Researcher: The site pairs exposed aromatic and aliphatic side chains with aspartates and an asparagine, so a binder has to cover greasy surface without stranding polar groups. The target is an FHA domain-containing protein from a Chloroflexota bacterium, and the binder is a nanobody.

Target sequence: MDTFSTRHMDIQDSGSAMPDHLPPLESDQHILLVFTEQNQHIQFSLDHQMVLGRRCPDNSQPPDVDLATFGAYPAGVSRRHCVLRREAGKLIVMDLGSSNGTKVNDYRLTPHSPFQIVNGDALWLGRLQAWIYFKA

Starting nanobody: QVQLVESGGGLVQAGGSLRLSCAASGSISSMYALGWYRQAPGKQREVVATSYSGGRIMYADSVKGRFTISRDNDKNTVDLQMNNLKPEDTADYYCRATRRVGPVSSEEYWGQGTQVTVSS

This is the structural model for those sequences.
């Protein structure tokens, strides 16, 4: 008997589409992305690195984390947009030369340059925003 | 509520230095981010420098190596040391503080701004 559950965030007035509490992390190796405008979230295990992007039918090098279901294409997310990497207990993001760029909070990243993410930062792939959480 | 008041702006010749100070009416030690933004006439406001909780500091590319942000939790101030100033640094400079109030919710506080004019 298959049982699935979909967790929907409660929508609050005044633009707070976010939950009052975060979904629990499944392990110390998991990264949580929360997409407020899409009212969705995703977790994935990250032990070394994972490419984030948008899968296409004819893509010979797909991303490790496919963001297509979060509206990645209209938001300008590249097929291989950025990479998340763990280094010595830190989380690093690096833009892979994406068409529309990667931002952390208000700062646009230089392509191919490592940038440390801290818990609760806003990560932008083009116009797609996620809040990022992890066990440090 | 936290109130932010900037000071230290003024007129300076290119190549000179200024130190901006932002005084907070309450504790800044718990703030997620303390930063400086600027807005030149006819342009959009842009980030200059941010001091994040945990010690991460970020600078806009245009000021990296010339500007230094620092905080003093005892005095509840955040300062911006601006060296080797250029005419394109002319702008109103604003202090900003953010505090996390939920997992993805923040409160944001702005000062009224201080004018910096860099003459050639």
């Amino acid at each position: 008997m298959d049982t699935f559950s979909t967790r929907h965030m409660d929508i609050q007035d005044s633009g707070s589409a976010m939950p009052d509490h975060l979904p629990p992390l499944e392990s110390d190796q998991h990264i949580l992305l929360v997409f407020t405008e899409q009212n969705q979230h995703i977790q994935f295990s990250l032990d070394h690195q994972m490419v984030l992007g948008r899968r296409c039918p004819d893509n010979s090098q797909p991303p490790d984390v496919d963001l297509a279901t979060f509206g990645a294409y209209p938001a300008g997310v590249s097929r291989r947009h950025c990479v998340l990497r763990r280094e010595a207990g830190k989380l690093i993001v690096m833009d892979l030369g994406s068409s529309n760029g990667t931002k952390v909070n208000d700062y646009r990243l230089t392509p191919h340059s490592p940038f440390q993410i801290v818990n609760g930062d806003a990560l932008w792939l083009g116009r797609l925003q996620a809040w990022i959480y992890f066990k440090a | 509520q936290v109130q932010l008041v900037e000071s230290g702006g003024g007129l300076v010749q290119a190549g000179g230095s200024l130190r901006l100070s932002c005084a907070a009416s309450g504790s800044i030690s718990s703030m997620y981010a303390l930063g400086w933004y600027r807005q030149a006439p006819g342009k959009q406001r842009e980030v200059v420098a941010t001091s994040y909780s945990g010690g991460r500091i970020m600078y806009a590319d245009s000021v990296k190596g010339r500007f230094t942000i620092s905080r003093d939790n005892d005095k509840n101030t955040v300062d911006l040391q601006m060296n080797n100033l250029k005419p394109e640094d002319t702008a109103d400079y604003y202090c900003r503080a953010t505090r996390r109030v939920g997992p993805v919710s923040s409160e944001e506080y702005w000062g009224q701004g201080t004018q910096v004019t860099v003459s050639s």

Modeller: All structures and binding outcomes here are computational estimates, and none has been measured. Numbering runs sequentially along each chain, without an antibody scheme. Mutations are always in the nanobody, and each variant is compared with the parent, the best design so far.

Researcher: What about Y32->R/R56->L/Y59->E/V104->I? Y32 hydrogen-bonds to target N105 and D121. R56 bonds to the target's Q116 backbone, lies against V118 and forms a salt bridge with D121. Y59 grazes target Y107, and V104 rests on target W131.

Modeller: The calculation strongly disfavors it and yields no reliable pose. Removing both partners of target D121 may contribute, but the four mutations cannot be separated.

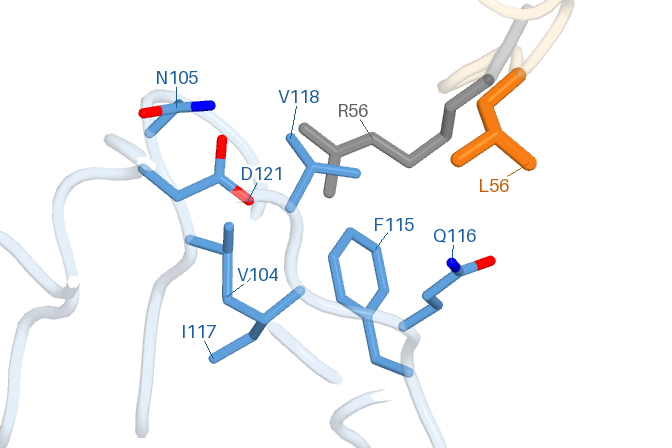
R56->L overlaid on the parent's pose near target Q116, V118 and D121, with the old side chain gray, the new orange and target residues blue. These views use one predicted model apiece and draw its polar contacts as dashes; the discussion ignores those that don't recur across predictions.

Researcher: And T50->L/P103->M? In CDR2, T50 packs and hydrogen-bonds with target Y107. In CDR3, P103 touches target H21 and L22, and its backbone bonds to Y133.

Modeller: This is heavily disfavored too, with no trustworthy placement. Leucine lacks threonine's hydroxyl and methionine lacks proline's rigidity, so either loss could matter.

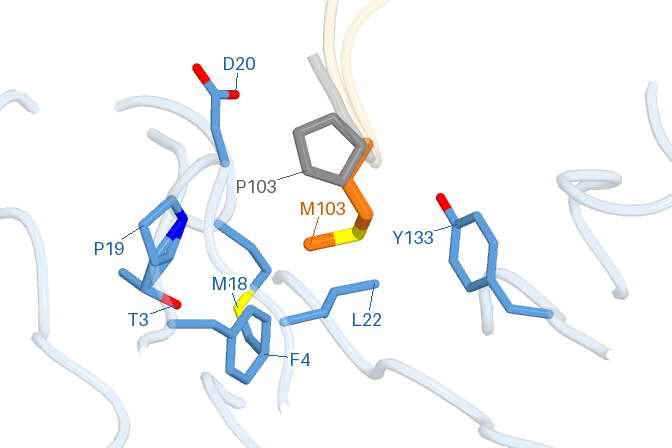
P103->M near target M18, L22 and Y133.

Researcher: Consider M58->I/R96->K/G102->S/E107->D. M58 lies against target Y107 and F115, with a backbone bond to Y107, and R96 pairs with target D106. The other two, in CDR3, have no lasting contacts.

Modeller: The calculation favors this variant, which becomes the parent. I58 and K96 keep their predecessors' contacts, S102 brushes target M18, and the nanobody's D107 stays free. The pose shifts: framework Y37 now packs against target D106, while Y32 loses its bond to target N105. The fit may be better overall, but no single mutation can take the credit.

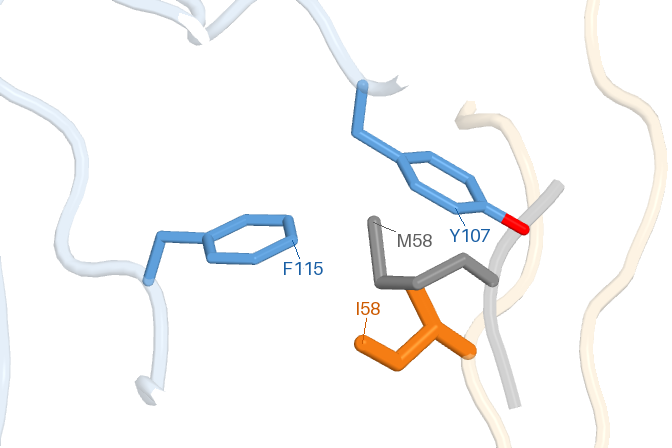
M58->I beside target Y107 and F115.

Researcher: What does D107->G do, given that this aspartate has no steady partner on the target?

Modeller: It is disfavored. Glycine makes no contact either, so contacts don't explain the result. Its flexibility may loosen CDR3.

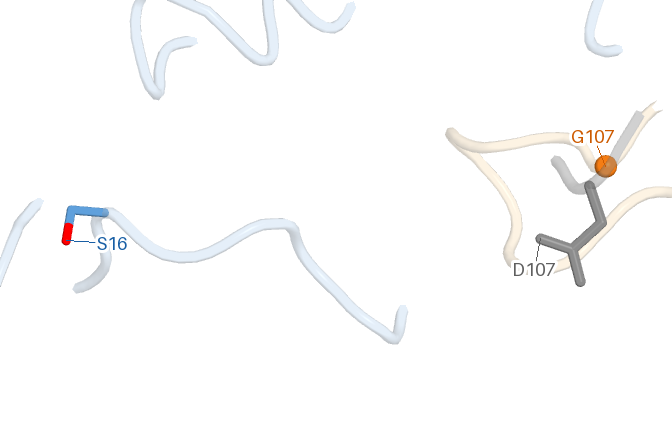
D107->G with target S16.

Researcher: Take Y52->R/S102->F/P103->S/V104->I. Y52 bonds to target N105, and S102 skims target M18. P103 sits on target L22 and Y133, and V104 nestles among target M18, V34, T36 and W131.

Modeller: It is strongly disfavored, and the model cannot place the nanobody with confidence. Changing three consecutive CDR3 residues could spoil the loop's fit, though the lost tyrosine may also count.

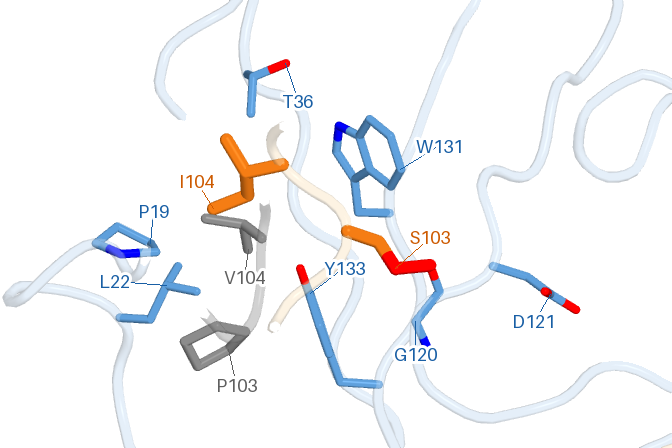
V104->I and P103->S near target L22, T36, W131 and Y133.

Researcher: How about V101->Y? This CDR3 valine only just reaches target S16.

Modeller: The calculation disfavors it. The tyrosine finds no stable partner, so its larger ring apparently adds bulk without useful packing.

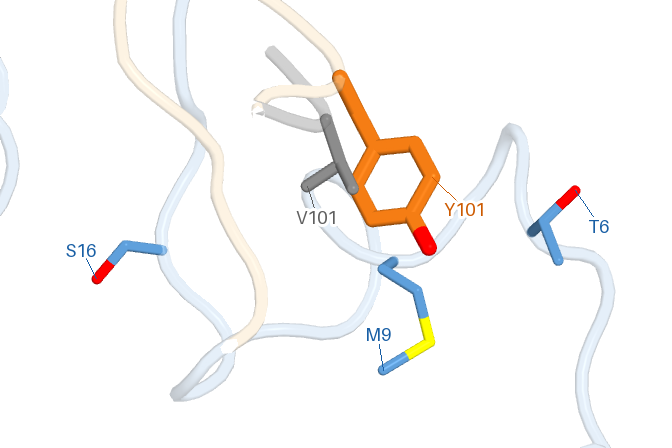
V101->Y near target T6, M9 and S16.

Researcher: And P103->S alone? The proline packs against target L22 and Y133 and makes a backbone bond to Y133.

Modeller: That one mutation is strongly disfavored. Serine keeps the backbone bond and the L22 contact, and even adds a bond to the target's D20 backbone, but it no longer packs on Y133. Proline's nonpolar ring and its restraint of the loop seem worth more than an extra hydrogen bond.

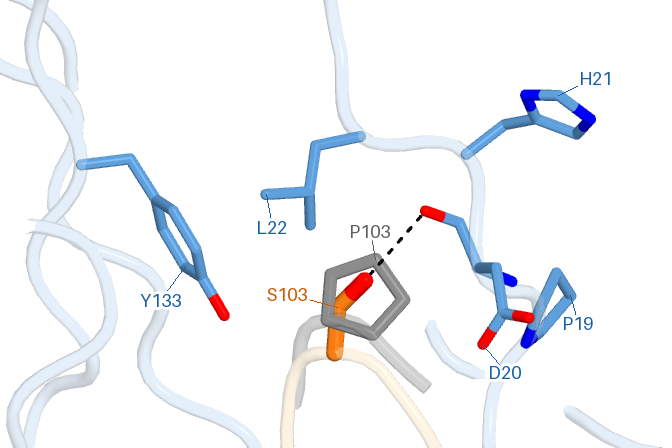
P103->S among target D20, L22 and Y133.

Researcher: What happens with S106->L? This CDR3 serine sits at the fringe of target W131.

Modeller: It is favored by the calculation and carried forward. Leucine packs on W131, and covering an indole with a nonpolar side chain is the likely benefit. Meanwhile, the nanobody's R100 gives up its packing on that ring, and Y32 regains its bond to target N105.

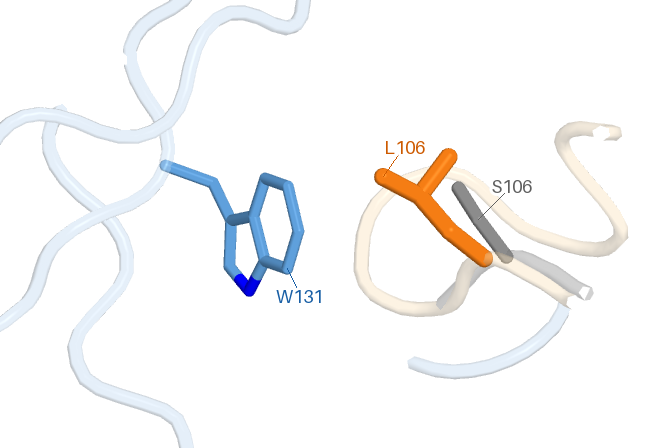
S106->L beside target W131.

Researcher: Consider Y32->L/R56->I. Y32 bonds to target N105 and D121, while R56 contacts target V118 and the Q116 backbone.

Modeller: The pair is heavily disfavored. The nanobody adopts a different pose, with L32 just brushing target V118 and I56 against target M18, W131 and Y133. Losing the polar contacts of both residues may leave the original orientation poorly anchored.

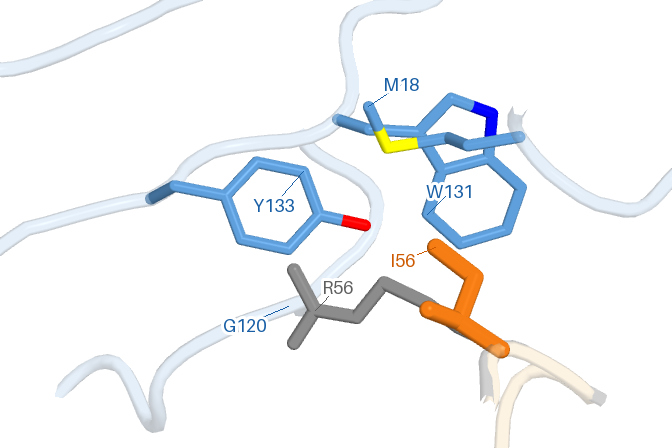
R56->I near target M18, W131 and Y133, with the parent overlaid on the new pose.

Researcher: What of Y32->E/S53->I? Y32, in CDR1, has those bonds to target N105 and D121, and S53, in CDR2, has no regular contact.

Modeller: The calculation favors this pair, making it the new parent. Neither new residue touches the target steadily, so the contacts leave the gain unexplained, and either mutation could be responsible. The tyrosine's hydrogen bonds appear dispensable here.

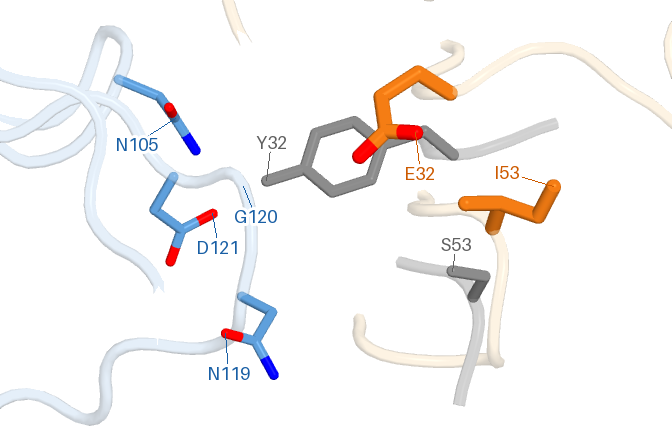
Y32->E and S53->I near target N105, G120 and D121.

Researcher: And R56->P/S102->W? R56 lies on target V118 and pairs with D121, while S102 lightly touches target M18 and P19.

Modeller: This is strongly disfavored, with no dependable pose. Proline removes the charge and constrains the CDR2 backbone, and tryptophan may be too large for its place. Either could upset the fit.

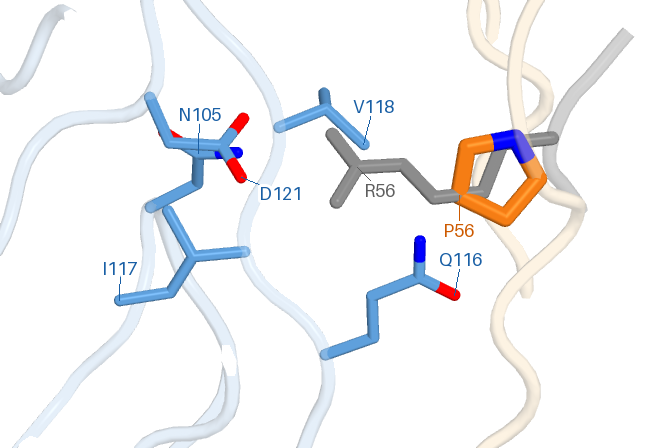
R56->P overlaid on the parent's pose near target V118 and D121.

Researcher: How does S105->R/L106->A fare? The nanobody's S105 grazes target W131, and L106 packs against it.

Modeller: The calculation disfavors it. R105 only grazes the ring, and A106 loses contact, although R100 returns to pack on W131. That fits the earlier benefit of leucine, but the new arginine may share the blame.

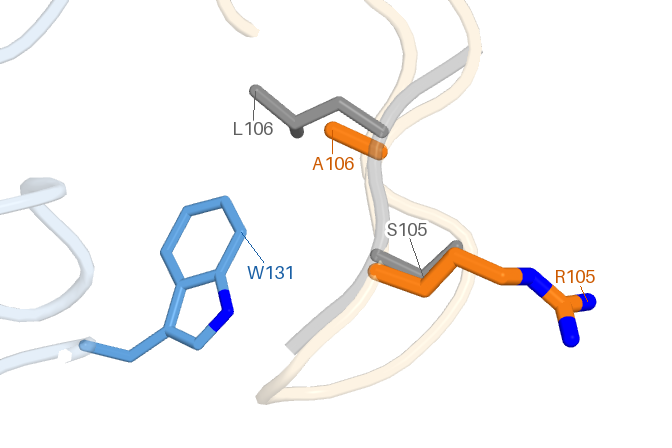
S105->R and L106->A beside target W131.

Researcher: Take R56->V/Y59->I/R100->M/V104->A. R56 contacts target V118 and D121, and Y59 skims target Y107. R100 lies against target G120 and bonds to its backbone and to Y133. V104 packs with target V34, T36 and W131, with a backbone bond to W131.

Modeller: The combination is heavily disfavored, and no credible pose emerges. It removes two polar anchors and shrinks a packing residue, so several causes are plausible.

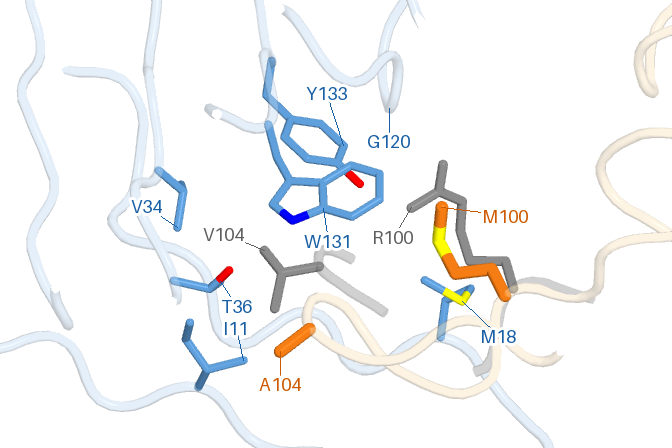
V104->A and R100->M overlaid on the parent's pose near target V34, G120, W131 and Y133.

Researcher: What about I58->V? The isoleucine rests on target Y107 and F115, and its backbone bonds to Y107.

Modeller: The calculation is essentially indifferent, so the parent keeps isoleucine. Valine preserves those contacts, and the nanobody's D61 gains a bond to target T110. A smaller branched side chain seems sufficient for this aromatic patch.

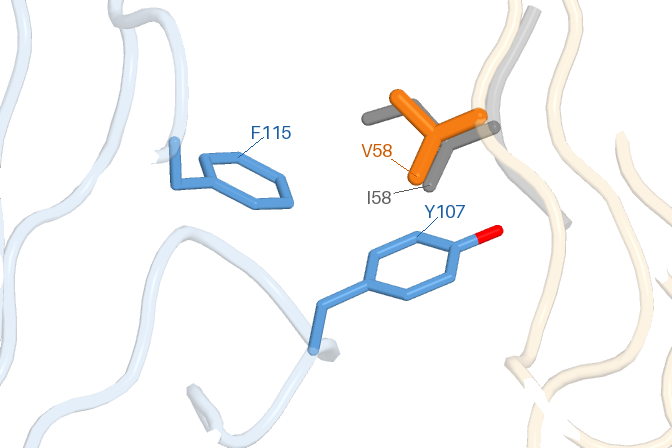
I58->V beside target Y107 and F115.

Researcher: And S105->T, where the serine makes only glancing contact with target W131?

Modeller: It is neither favored nor disfavored, and serine stays. Threonine has no steady contact, suggesting that the serine's light touch contributes little.

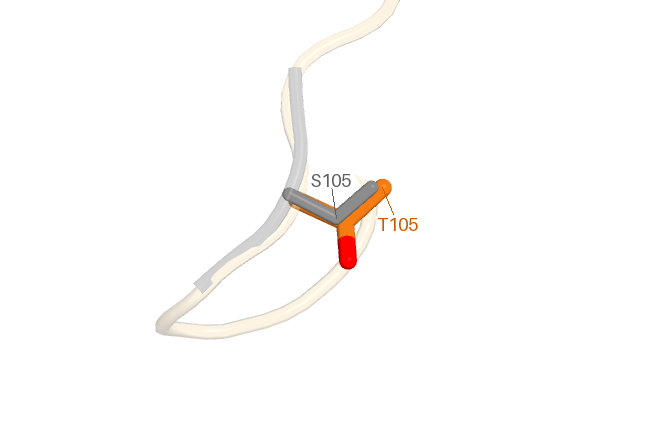
S105->T, with no target residue close enough to be drawn.

Researcher: What does R100->G do? The arginine packs on target G120 and hydrogen-bonds to its backbone and to Y133.

Modeller: It is strongly disfavored by the calculation. Glycine makes no lasting contact, and the pose shifts. P103 gains packing on target W131 but loses its backbone bond to Y133, while V104 loses its packing on target V34 and its backbone bond to W131. The arginine probably helps hold the whole loop in register.

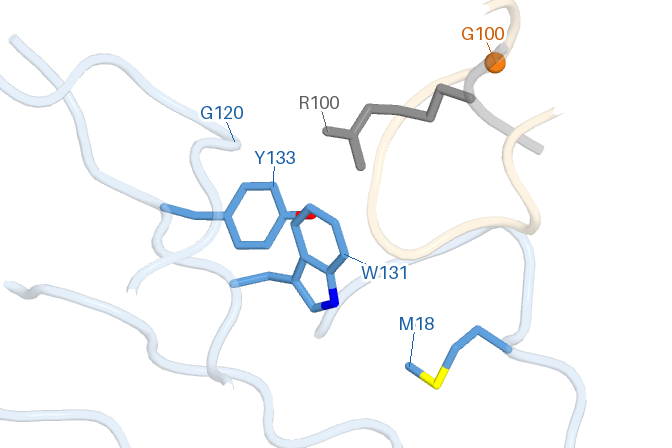
R100->G near target G120, W131 and Y133.

Researcher: Consider E32->Y/I58->M, which restores two starting residues. E32 has no steady contact, and I58 sits on target Y107 and F115.

Modeller: The calculation disfavors the reversion. Y32 bonds to target N105 and D121 again and packs on G120, while M58 keeps isoleucine's contacts. The contacts don't account for the decline, which cannot be assigned to either position.

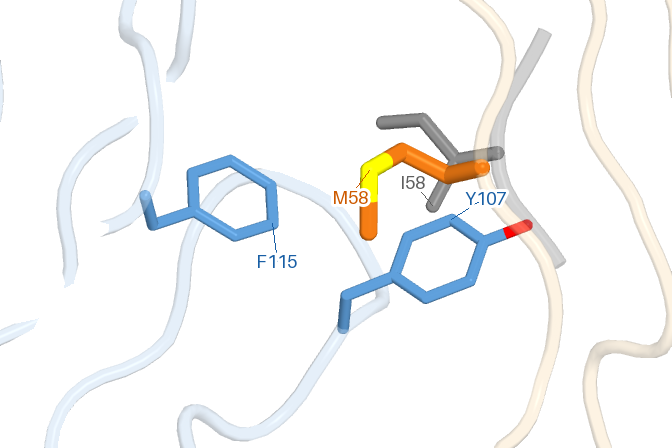
I58->M beside target Y107 and F115.

Researcher: And R56->M/R100->T? R56 contacts target V118 and D121, and R100 engages target G120 and Y133.

Modeller: It is strongly disfavored, leaving no convincing pose. Methionine cannot form the salt bridge, and threonine lacks arginine's reach. Given the glycine result, losing R100 might be enough by itself.

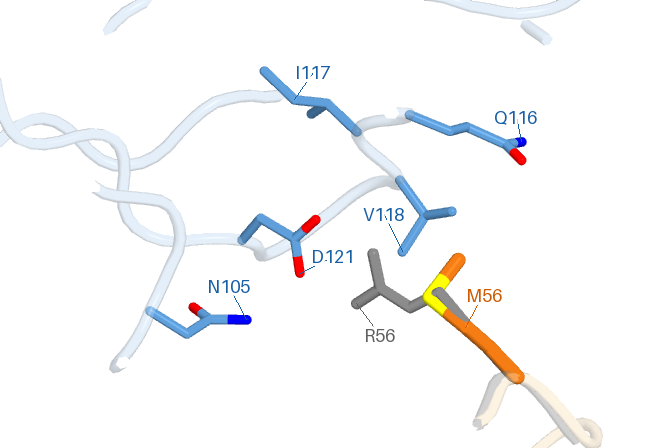
R56->M overlaid on the parent's pose near target V118 and D121.

Researcher: Which design comes out best overall?

Modeller: The one carrying Y32->E/S53->I/M58->I/R96->K/G102->S/S106->L/E107->D. The calculation strongly favors it over the start, and its predicted interface is confident.

Final nanobody: QVQLVESGGGLVQAGGSLRLSCAASGSISSMEALGWYRQAPGKQREVVATSYIGGRIIYADSVKGRFTISRDNDKNTVDLQMNNLKPEDTADYYCKATRRVSPVSLDEYWGQGTQVTVSS

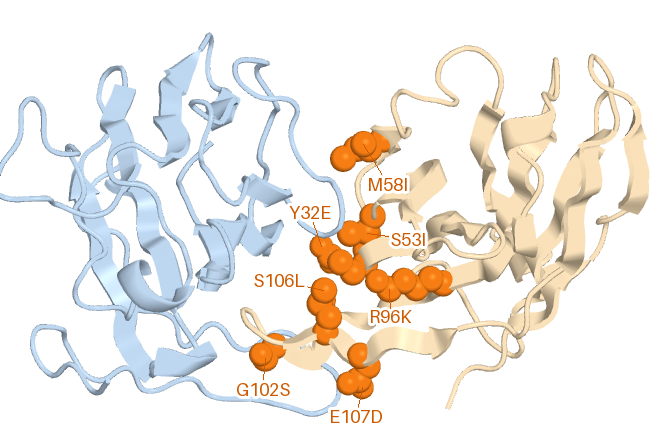
The final complex, with the target pale blue, the nanobody pale orange and side chains that differ from the start as orange spheres.

Researcher: So what does this target want from a binder?

Modeller: The predictions favor a well-shaped CDR3 on the target's L22, V34, W131 and Y133 surface. Single mutations support arginine at nanobody position 100, proline at 103 and leucine at 106. V104 packs there too, though it never changes alone.

On the other side, nanobody V47, T50 and a branched nonpolar residue at 58, isoleucine or valine, cover target Y107. Y37 and a positive residue at 96 meet target D106, Y52 bonds to target N105, and R56 pairs with target D121. Every variant replacing R56 is strongly disfavored, although each carries other mutations.

The predictions argue against glycine at nanobody positions 100 or 107, serine at 103 and tyrosine at 101. They also caution against adding hydrogen bonds at the expense of packing and loop shape.